# Mutating a nanobody against an archaeal ASCH domain

The target is an ASCH domain-containing protein, or possibly one domain of it, from a Candidatus Bathyarchaeota archaeon. Its site spans helices, strands and loops, mixing hydrophobic side chains with many acidic ones.

Target sequence: MPLFMVKKEAFDSCRFGKRDVDLRAVKPQWKNSKVGDIATIQCGRNLLRKRITKVHRGSLARIFKDVNYKRIFPEASTVFEAVRATRELYPDADEFMAFELEDII

Starting nanobody (VHH): DVQLQESGGGSVQAGGSLTLSCTASGLASRYLIMGWYRQAPGKERELIATITSGGTANYKDSVQGRFIITRDNTGDNTKSTVTLQMNRLKPEDTAVYYCNTFLGFQIFGTWGQGTRVTVSS

Folding the sequences together gives this model.
Amino acid sequence: MPLFMVKKEAFDSCRFGKRDVDLRAVKPQWKNSKVGDIATIQCGRNLLRKRITKVHRGSLARIFKDVNYKRIFPEASTVFEAVRATRELYPDADEFMAFELEDII
Amino acid sequence: DVQLQESGGGSVQAGGSLTLSCTASGLASRYLIMGWYRQAPGKERELIATITSGGTANYKDSVQGRFIITRDNTGDNTKSTVTLQMNRLKPEDTAVYYCNTFLGFQIFGTWGQGTRVTVSS
Repeated sequence: MPLFMVKKEAFDSCRFGKRDVDLRAVKPQWKNSKVGDIATIQCGRNLLRKRITKVHRGSLARIFKDVNYKRIFPEASTVFEAVRATRELYPDADEFMAFELEDII
Repeated sequence: DVQLQESGGGSVQAGGSLTLSCTASGLASRYLIMGWYRQAPGKERELIATITSGGTANYKDSVQGRFIITRDNTGDNTKSTVTLQMNRLKPEDTAVYYCNTFLGFQIFGTWGQGTRVTVSS
């Protein structure tokens, strides 16, 4: 099962907000993640767990066809703004994954 | 990569107020969540306040009710500025304050030098 090992600063950000979609460049650490997997986010002894309910993979155009870009970038007025923001964050990536997530009760 | 610049630190007596500012530069900056962190001597850097791109703020319990984070979404689309109003400061608030930007579990900015806040009794 994929495990997201994060630094404290990143882990702390999880505590302040809800998000149901996680968009990232494809990397070996999570490229084989699938529906039903438990996404454990870990920093030291602290854990946060979410279940993957959907996996989208492809170009940004393909992902934003299936996932409303406002779920990731609510202040973007157009999908073009969301694409530009993503490309600045990941200037070297051409393939992305979006994970739809739910909290585990 | 998002570039960050903090300002507004200084020395105040307990009970005083300070206002910190953070400017994030980059095409993506206005769409990211911005957060204030602090690092006291001998301690790890901790997240104390966040604000979404839409202006929704969240606070760590230790600063809730005393600190107010606000965000200016007007102006240049390549920059985003947040402000941290710190009221009723305590000696325990003494730290170097940093800002950064994130999306989900990922931090996208390069940590700057921060801005020092000293609160004396």

All structures and changes in binding here come from prediction, not measurement. Numbering runs sequentially along each chain, without an antibody scheme. Every mutation is in the nanobody, and each mutant is compared with the parent sequence, the best design up to that point.

## Mutant 1

Changing alanine 28 to valine, serine 53 to glutamate and glycine 54 to tyrosine is predicted to be strongly deleterious. In the parent, CDR1's Ala28 nestles against target Ala85, Glu88 and Leu89, while CDR2's Ser53 lies against target Glu75. Valine may crowd the first spot and glutamate may repel Glu75, but the mutant has no reliable pose to confirm either.

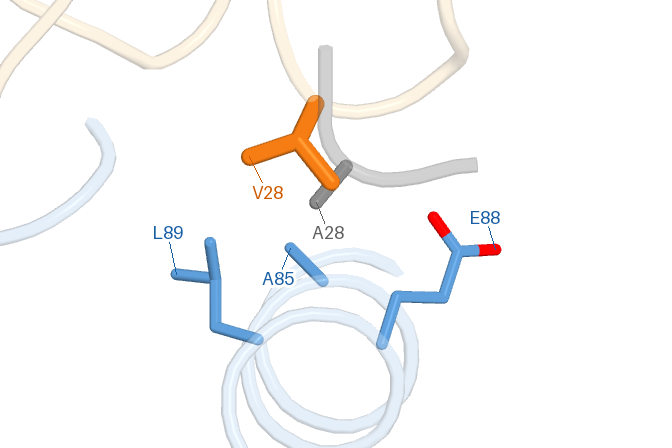
Alanine 28 to valine near target Ala85, Glu88 and Leu89, with the old side chain gray, the new one orange and target residues blue. Only one of the repeated predictions is pictured each time, with dashes for its possible hydrogen bonds; the text counts only contacts that most of the models share.

## Mutant 2

With glycine 26 to proline, asparagine 58 to threonine and phenylalanine 102 to tyrosine, predicted affinity is lower. The parent's Asn58, in CDR2, hydrogen-bonds to the backbone of target Phe16, and CDR3's Phe102 meets target Ser13. The shorter threonine might miss that bond, though the mutant's placement is uncertain.

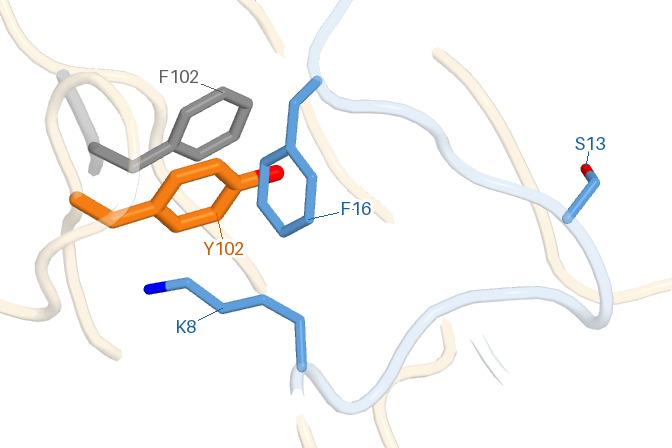
Phenylalanine 102 to tyrosine, with target Lys8, Ser13 and Phe16.

## Mutant 3

Threonine 50 to arginine, leucine 103 to arginine and isoleucine 107 to aspartate make binding much less likely, by the model. The original residues contact target Phe16, Ile72 with Phe73, and Glu9 with Ala10, respectively. No convincing complex emerges, plausibly because charges are costly to bury against these largely nonpolar partners.

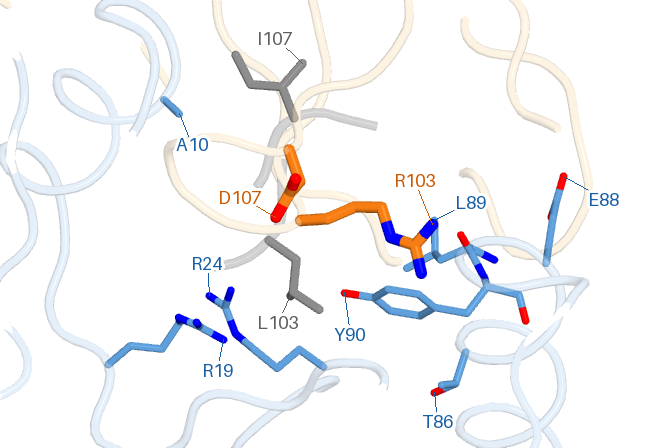
Leucine 103 to arginine and isoleucine 107 to aspartate, overlaid on the parent pose near target Ala10, Arg24 and Leu89.

## Mutant 4

The combination of tyrosine 31 to phenylalanine, glycine 54 to serine and glutamine 106 to glycine is predicted to be deleterious. It removes the groups through which CDR1's Tyr31 hydrogen-bonds to target Glu81 and CDR3's Gln106 to target Tyr90. Without a dependable pose, their contributions cannot be separated.

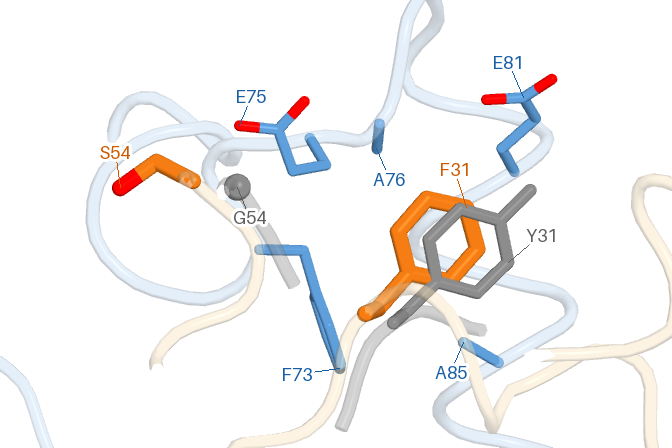
Tyrosine 31 to phenylalanine and glycine 54 to serine, with target Phe73, Glu75 and Glu81.

## Mutant 5

Predicted affinity is far lower with leucine 32 to proline, leucine 103 to isoleucine, glycine 104 to alanine and phenylalanine 105 to serine. The parent's Leu32 meets target Leu89, and its Phe105 covers target Cys14 and Ile41. Serine offers little hydrophobic surface and proline could distort CDR1, but these are inferences, since the mutant cannot be placed confidently.

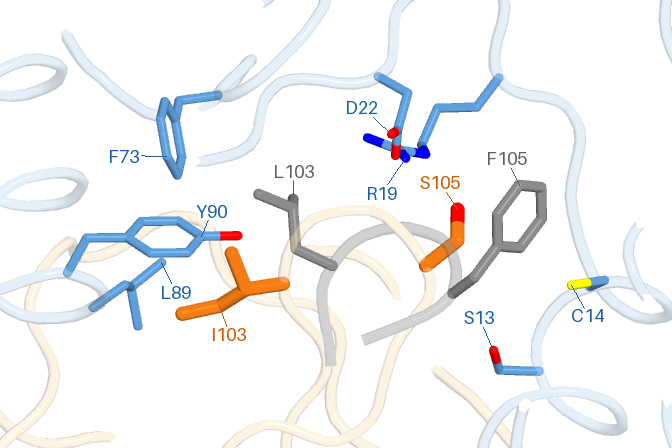
Phenylalanine 105 to serine and leucine 103 to isoleucine, overlaid on the parent pose near target Cys14, Asp22 and Phe73.

## Mutant 6

Tyrosine 59 to serine, glycine 104 to phenylalanine, phenylalanine 105 to glutamine and isoleucine 107 to alanine are together predicted to be highly deleterious. An aromatic ring replaces the glycine whose backbone bonds to target Ser13, while two nearby CDR3 residues lose hydrophobic bulk. Poorer burial of target Ala10, Cys14 and Ile41 is a possible cause, though the binding mode is unresolved.

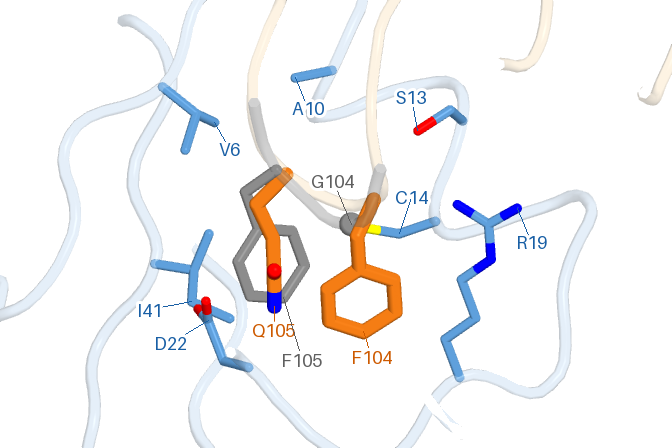
Phenylalanine 105 to glutamine and glycine 104 to phenylalanine, with target Ser13, Cys14 and Ile41.

## Mutant 7

Changing leucine 27 to phenylalanine, tyrosine 31 to phenylalanine, glycine 104 to leucine and phenylalanine 105 to methionine is predicted to be beneficial. This becomes the parent sequence.

In CDR1, Phe27 keeps the backbone hydrogen bond to target Glu88 and adds contact with Glu81, Arg84 and Ala85 along the same helix. Phe31 keeps its neighbours but cannot hydrogen-bond to target Glu81. In CDR3, Leu104 trades the backbone bond to target Ser13 for contact with Arg19 and Asp22. Met105 retains target Cys14 and Ile41 and also reaches Phe4 and Asp22, perhaps because a flexible chain fits where a ring cannot.

Gln106 gains a bond to the backbone of target Leu23, while framework Tyr37 loses its bond to target Glu9 and Arg45 its contact there. The added burial seems to outweigh these losses, though no mutation can be credited alone.

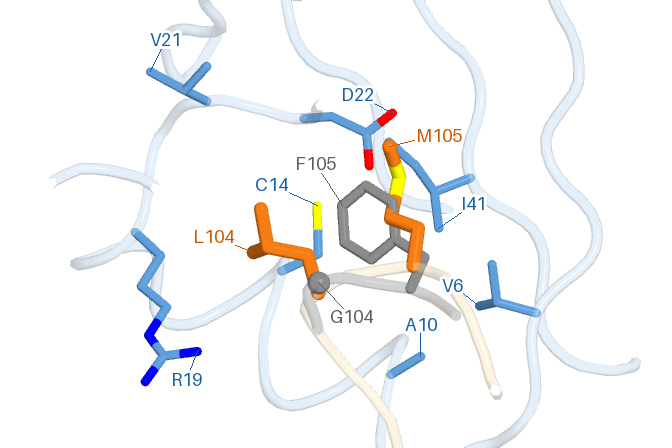
Phenylalanine 105 to methionine and glycine 104 to leucine, with target Cys14, Arg19, Asp22 and Ile41.

## Mutant 8

The model finds binding far less likely after glycine 26 to leucine, leucine 32 to proline, leucine 104 to phenylalanine and phenylalanine 108 to leucine. In the parent, Leu32 and Phe108 converge on target Leu89, with Phe108 also meeting Tyr90. Altering both may uncover this hydrophobic patch, but no trustworthy structure is available to check.

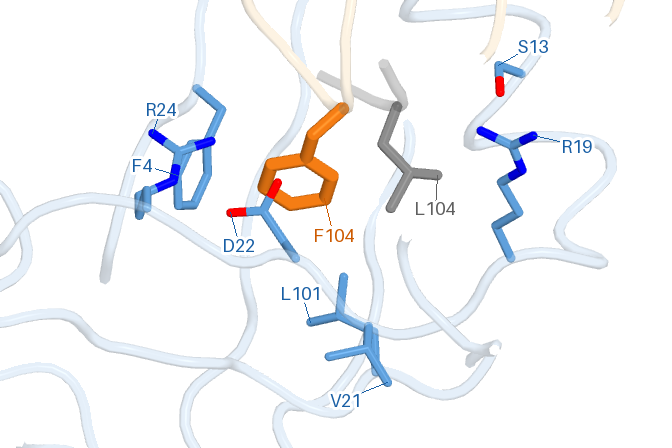
Leucine 104 to phenylalanine, overlaid on the parent pose near target Arg19, Val21 and Asp22.

## Mutant 9

With phenylalanine 31 to tyrosine, isoleucine 33 to glycine and tyrosine 59 to aspartate, predicted affinity is higher. All three are carried into the new parent sequence.

The restored hydroxyl of Tyr31 hydrogen-bonds to the carboxylate of target Glu81, although contact with target Ala85 lapses. Ile33 only grazes target Ser13 and Arg19, and neither Gly33 nor Asp59 holds a lasting contact, so any effect of theirs is probably indirect. Elsewhere, Thr50 gains target Ser13, Asn58 gains Arg15, and Leu104 now lies against Cys14, Phe16, Asp20 and Asp22. Removing the isoleucine may give these partners room to settle, but that mutation is not isolated.

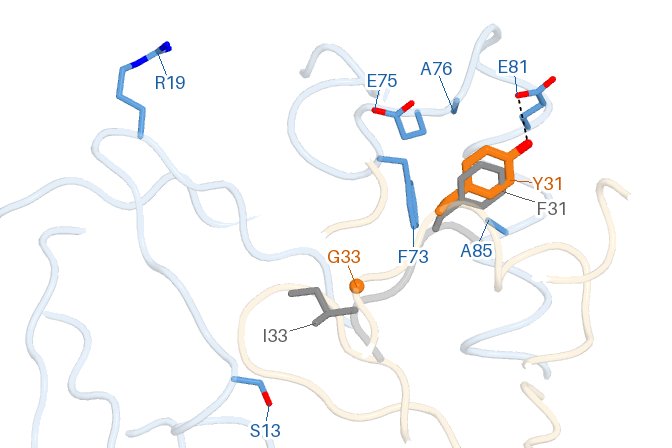
Phenylalanine 31 to tyrosine and isoleucine 33 to glycine, with target Ser13, Arg19, Phe73 and Glu81.

## Mutant 10

Leucine 32 to tryptophan, phenylalanine 102 to serine, leucine 104 to histidine and glutamine 106 to glutamate sharply lower predicted affinity. The parent's Gln106 bonds to target Tyr90 and the Leu23 backbone, and glutamate lacks its donor group. Histidine is also more polar than the leucine beside target Cys14 and Phe16. Either could matter, but the mutant's orientation remains unclear.

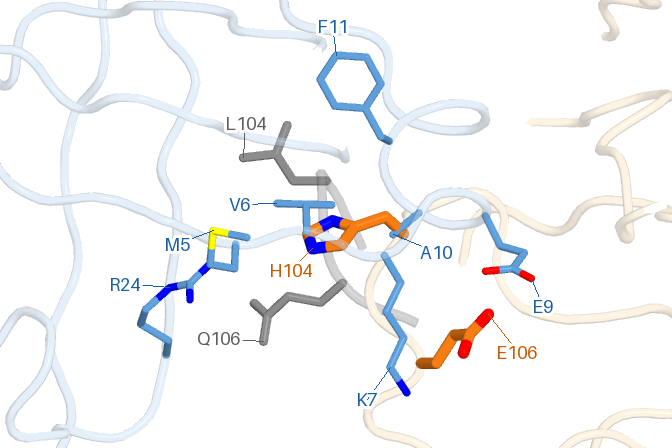
Leucine 104 to histidine and glutamine 106 to glutamate, overlaid on the parent pose near target Val6, Ala10 and Arg24.

## Mutant 11

Three CDR1 mutations, glycine 26 to alanine, phenylalanine 27 to isoleucine and tyrosine 31 to alanine, are predicted to be very deleterious. They remove both rings beside target Glu81, along with the hydroxyl that bonds to it. The model gives no secure placement, consistent with this loop needing broad side chains to cover the helix.

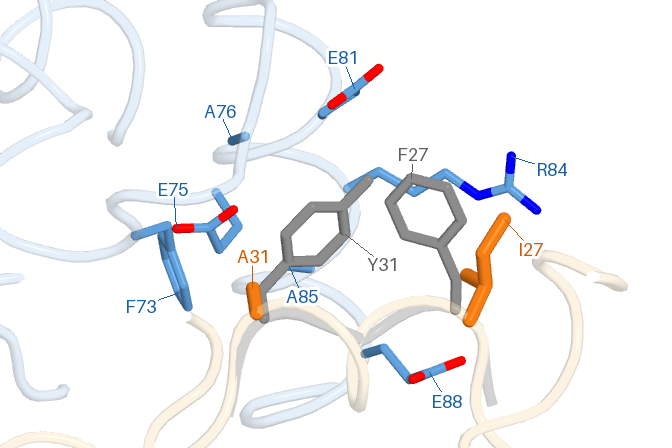
Tyrosine 31 to alanine and phenylalanine 27 to isoleucine, overlaid on the parent pose near target Phe73, Glu81 and Arg84.

## Mutant 12

Binding is much less likely, by the model, with phenylalanine 27 to leucine, tyrosine 31 to phenylalanine, leucine 103 to isoleucine and methionine 105 to phenylalanine. Leu27 keeps only its backbone bond to target Glu88, and Phe31 loses the bond to target Glu81. Ile103 still meets target Phe73, but Phe105 misses target Val6 and Phe16, which the parent's methionine reaches. A new salt bridge from Arg30 to target Glu81 apparently cannot make up for these losses.

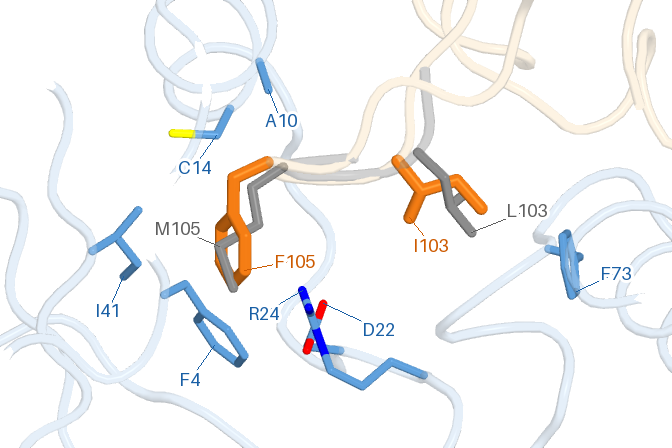
Methionine 105 to phenylalanine and leucine 103 to isoleucine, with target Phe4, Cys14, Ile41 and Phe73.

## Mutant 13

Phenylalanine 27 to histidine, tyrosine 31 to phenylalanine, phenylalanine 102 to tyrosine and phenylalanine 108 to serine give a far lower predicted affinity. Serine is probably too small and polar to replace the ring against target Leu89 and Tyr90, and the side-chain bond to target Glu81 is again forfeited. The pose is too uncertain to apportion the loss.

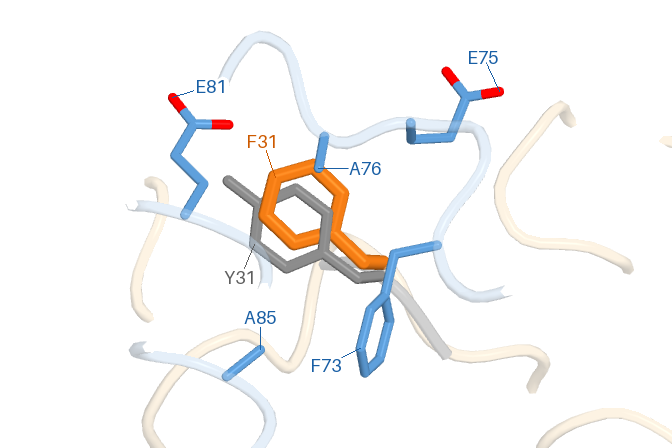
Tyrosine 31 to phenylalanine, overlaid on the parent pose near target Phe73, Glu75 and Glu81.

## Mutant 14

The set of glycine 54 to serine, methionine 105 to serine and isoleucine 107 to alanine is predicted to be strongly deleterious. Ser54, like glycine, only brushes target Glu75. Ser105 hydrogen-bonds to target Asp22 and Arg24 but abandons the hydrophobic cluster of Phe4, Val6, Cys14, Phe16 and Ile41. Ala107 loses target Glu9 and scarcely reaches Ala10, and the nanobody shifts. New polar bonds seem a poor exchange for this much nonpolar contact.

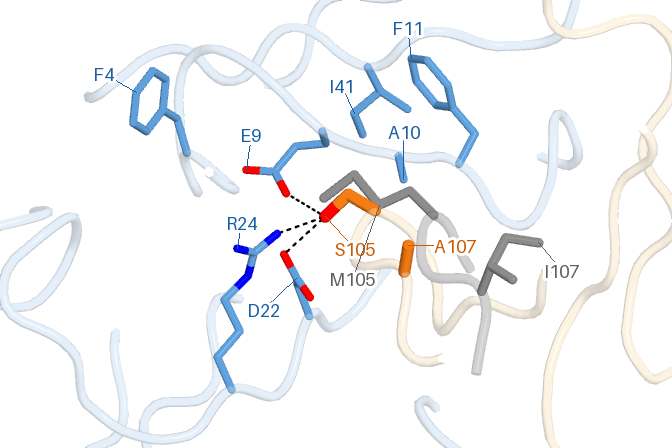
Methionine 105 to serine and isoleucine 107 to alanine, with target Phe4, Ala10, Asp22 and Arg24.

## Mutant 15

Predicted affinity falls steeply with phenylalanine 27 to methionine, glycine 54 to methionine, leucine 103 to phenylalanine and leucine 104 to phenylalanine. Met54 gains target Pro74 and Glu75, and Phe103 adds target Ile72 and Leu89. However, Met27 gives up target Glu81, Arg84 and Ala85, and Phe104 leaves target Cys14 and Phe16 for Arg19, Val21 and Leu101. Extra bulk makes new contacts, but seemingly at the expense of better ones.

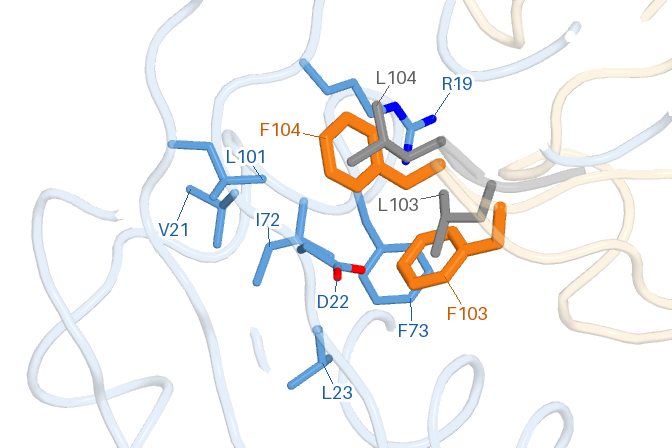
Leucine 104 to phenylalanine and leucine 103 to phenylalanine, with target Arg19, Val21, Ile72 and Phe73.

## Mutant 16

Phenylalanine 27 to leucine, tyrosine 31 to phenylalanine, glutamine 106 to arginine and phenylalanine 108 to leucine leave the nanobody far less likely to bind, by the model. Two rings facing target Ala85 and Leu89 become smaller leucines, and the longer arginine may not reproduce glutamine's bonds to target Leu23 and Tyr90. No well-defined complex is obtained to test this.

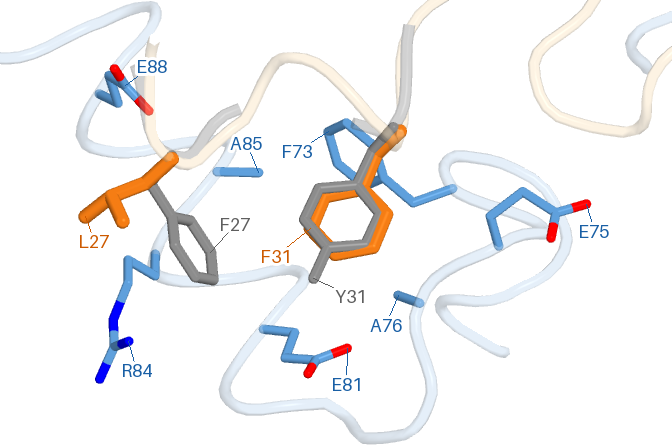
Tyrosine 31 to phenylalanine and phenylalanine 27 to leucine, with target Glu81, Arg84 and Ala85.

## Mutant 17

Serine 29 to proline, threonine 50 to glutamine, leucine 103 to valine and isoleucine 107 to valine are predicted to be highly deleterious. The shorter valines may fall short of target Phe73 and Ala10, proline could bend CDR1 near target Glu88, and glutamine may crowd target Ser13. With the mutant's position in doubt, the contacts do not single out a cause.

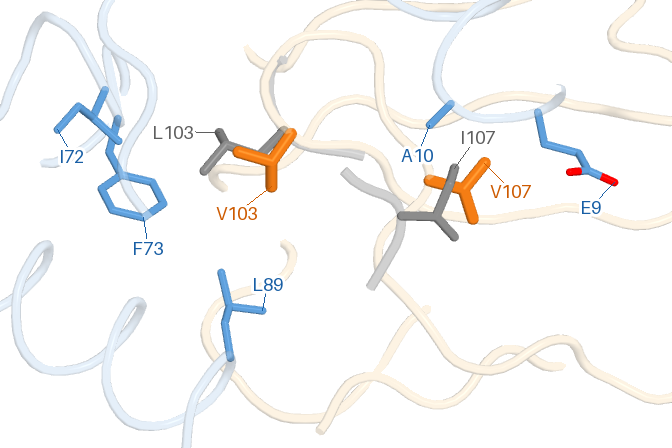
Leucine 103 to valine and isoleucine 107 to valine, overlaid on the parent pose near target Glu9, Ala10 and Phe73.

## Mutant 18

With leucine 104 to glycine, methionine 105 to phenylalanine and phenylalanine 108 to proline, predicted affinity is much lower. Gly104 makes only glancing contact with target Ala10 and Cys14. Phe105 exchanges target Phe4, Val6 and Phe16 for Arg19, Lys50 and Leu101, while Pro108 keeps target Leu89 but loses Tyr90. CDR3 appears to fit less well, despite a new salt bridge between nanobody Lys60 and target Asp12.

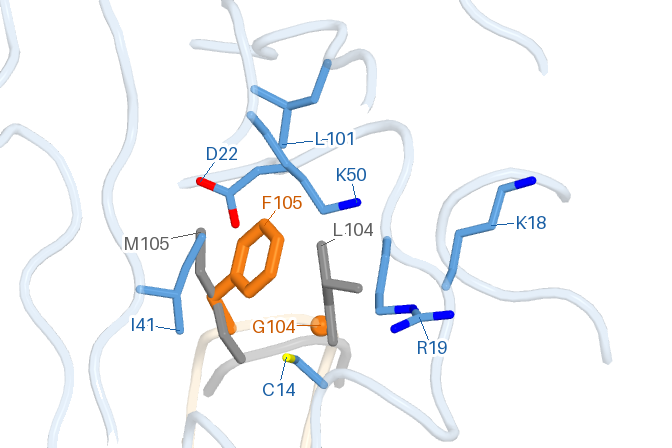
Methionine 105 to phenylalanine and leucine 104 to glycine, with target Cys14, Arg19, Asp22 and Ile41.

## What the target favors

The best design is mutant 9, which differs from the start by leucine 27 to phenylalanine, isoleucine 33 to glycine, tyrosine 59 to aspartate, glycine 104 to leucine and phenylalanine 105 to methionine. Its predicted affinity is far higher than the start's, and its modelled interface is moderately confident.

Final nanobody: DVQLQESGGGSVQAGGSLTLSCTASGFASRYLGMGWYRQAPGKERELIATITSGGTANDKDSVQGRFIITRDNTGDNTKSTVTLQMNRLKPEDTAVYYCNTFLLMQIFGTWGQGTRVTVSS

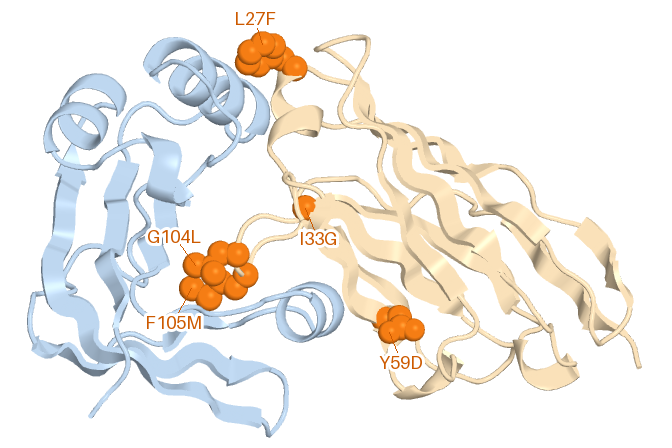
The final complex, with the target pale blue, the nanobody pale orange and side chains that differ from the start as orange spheres.

Because mutations always come in groups, preferences at single positions are inferred. In CDR3, the predictions favor aliphatic Leu104 and flexible Met105 against the target's Cys14 and Phe16, with the methionine extending to Phe4, Val6 and Ile41. They favor a neutral amide at 106 for bonds to target Leu23 and Tyr90, and hydrophobic Leu103, Ile107 and Phe108 against target Phe73, Ala10 and Leu89.

In CDR1, they favor a broad ring at 27 along the target's Glu81 to Ala85 helix, small Ala28 beside target Glu88, and Leu32 against target Leu89. At 31 they favor an aromatic residue, with tyrosine adding a bond to target Glu81, although phenylalanine also appears in an improved mutant.

The predictions disfavor combinations that put charges or small polar residues at the hydrophobic CDR3 positions, swap Leu104 or Met105 for rigid rings, or introduce proline into the contacting loops.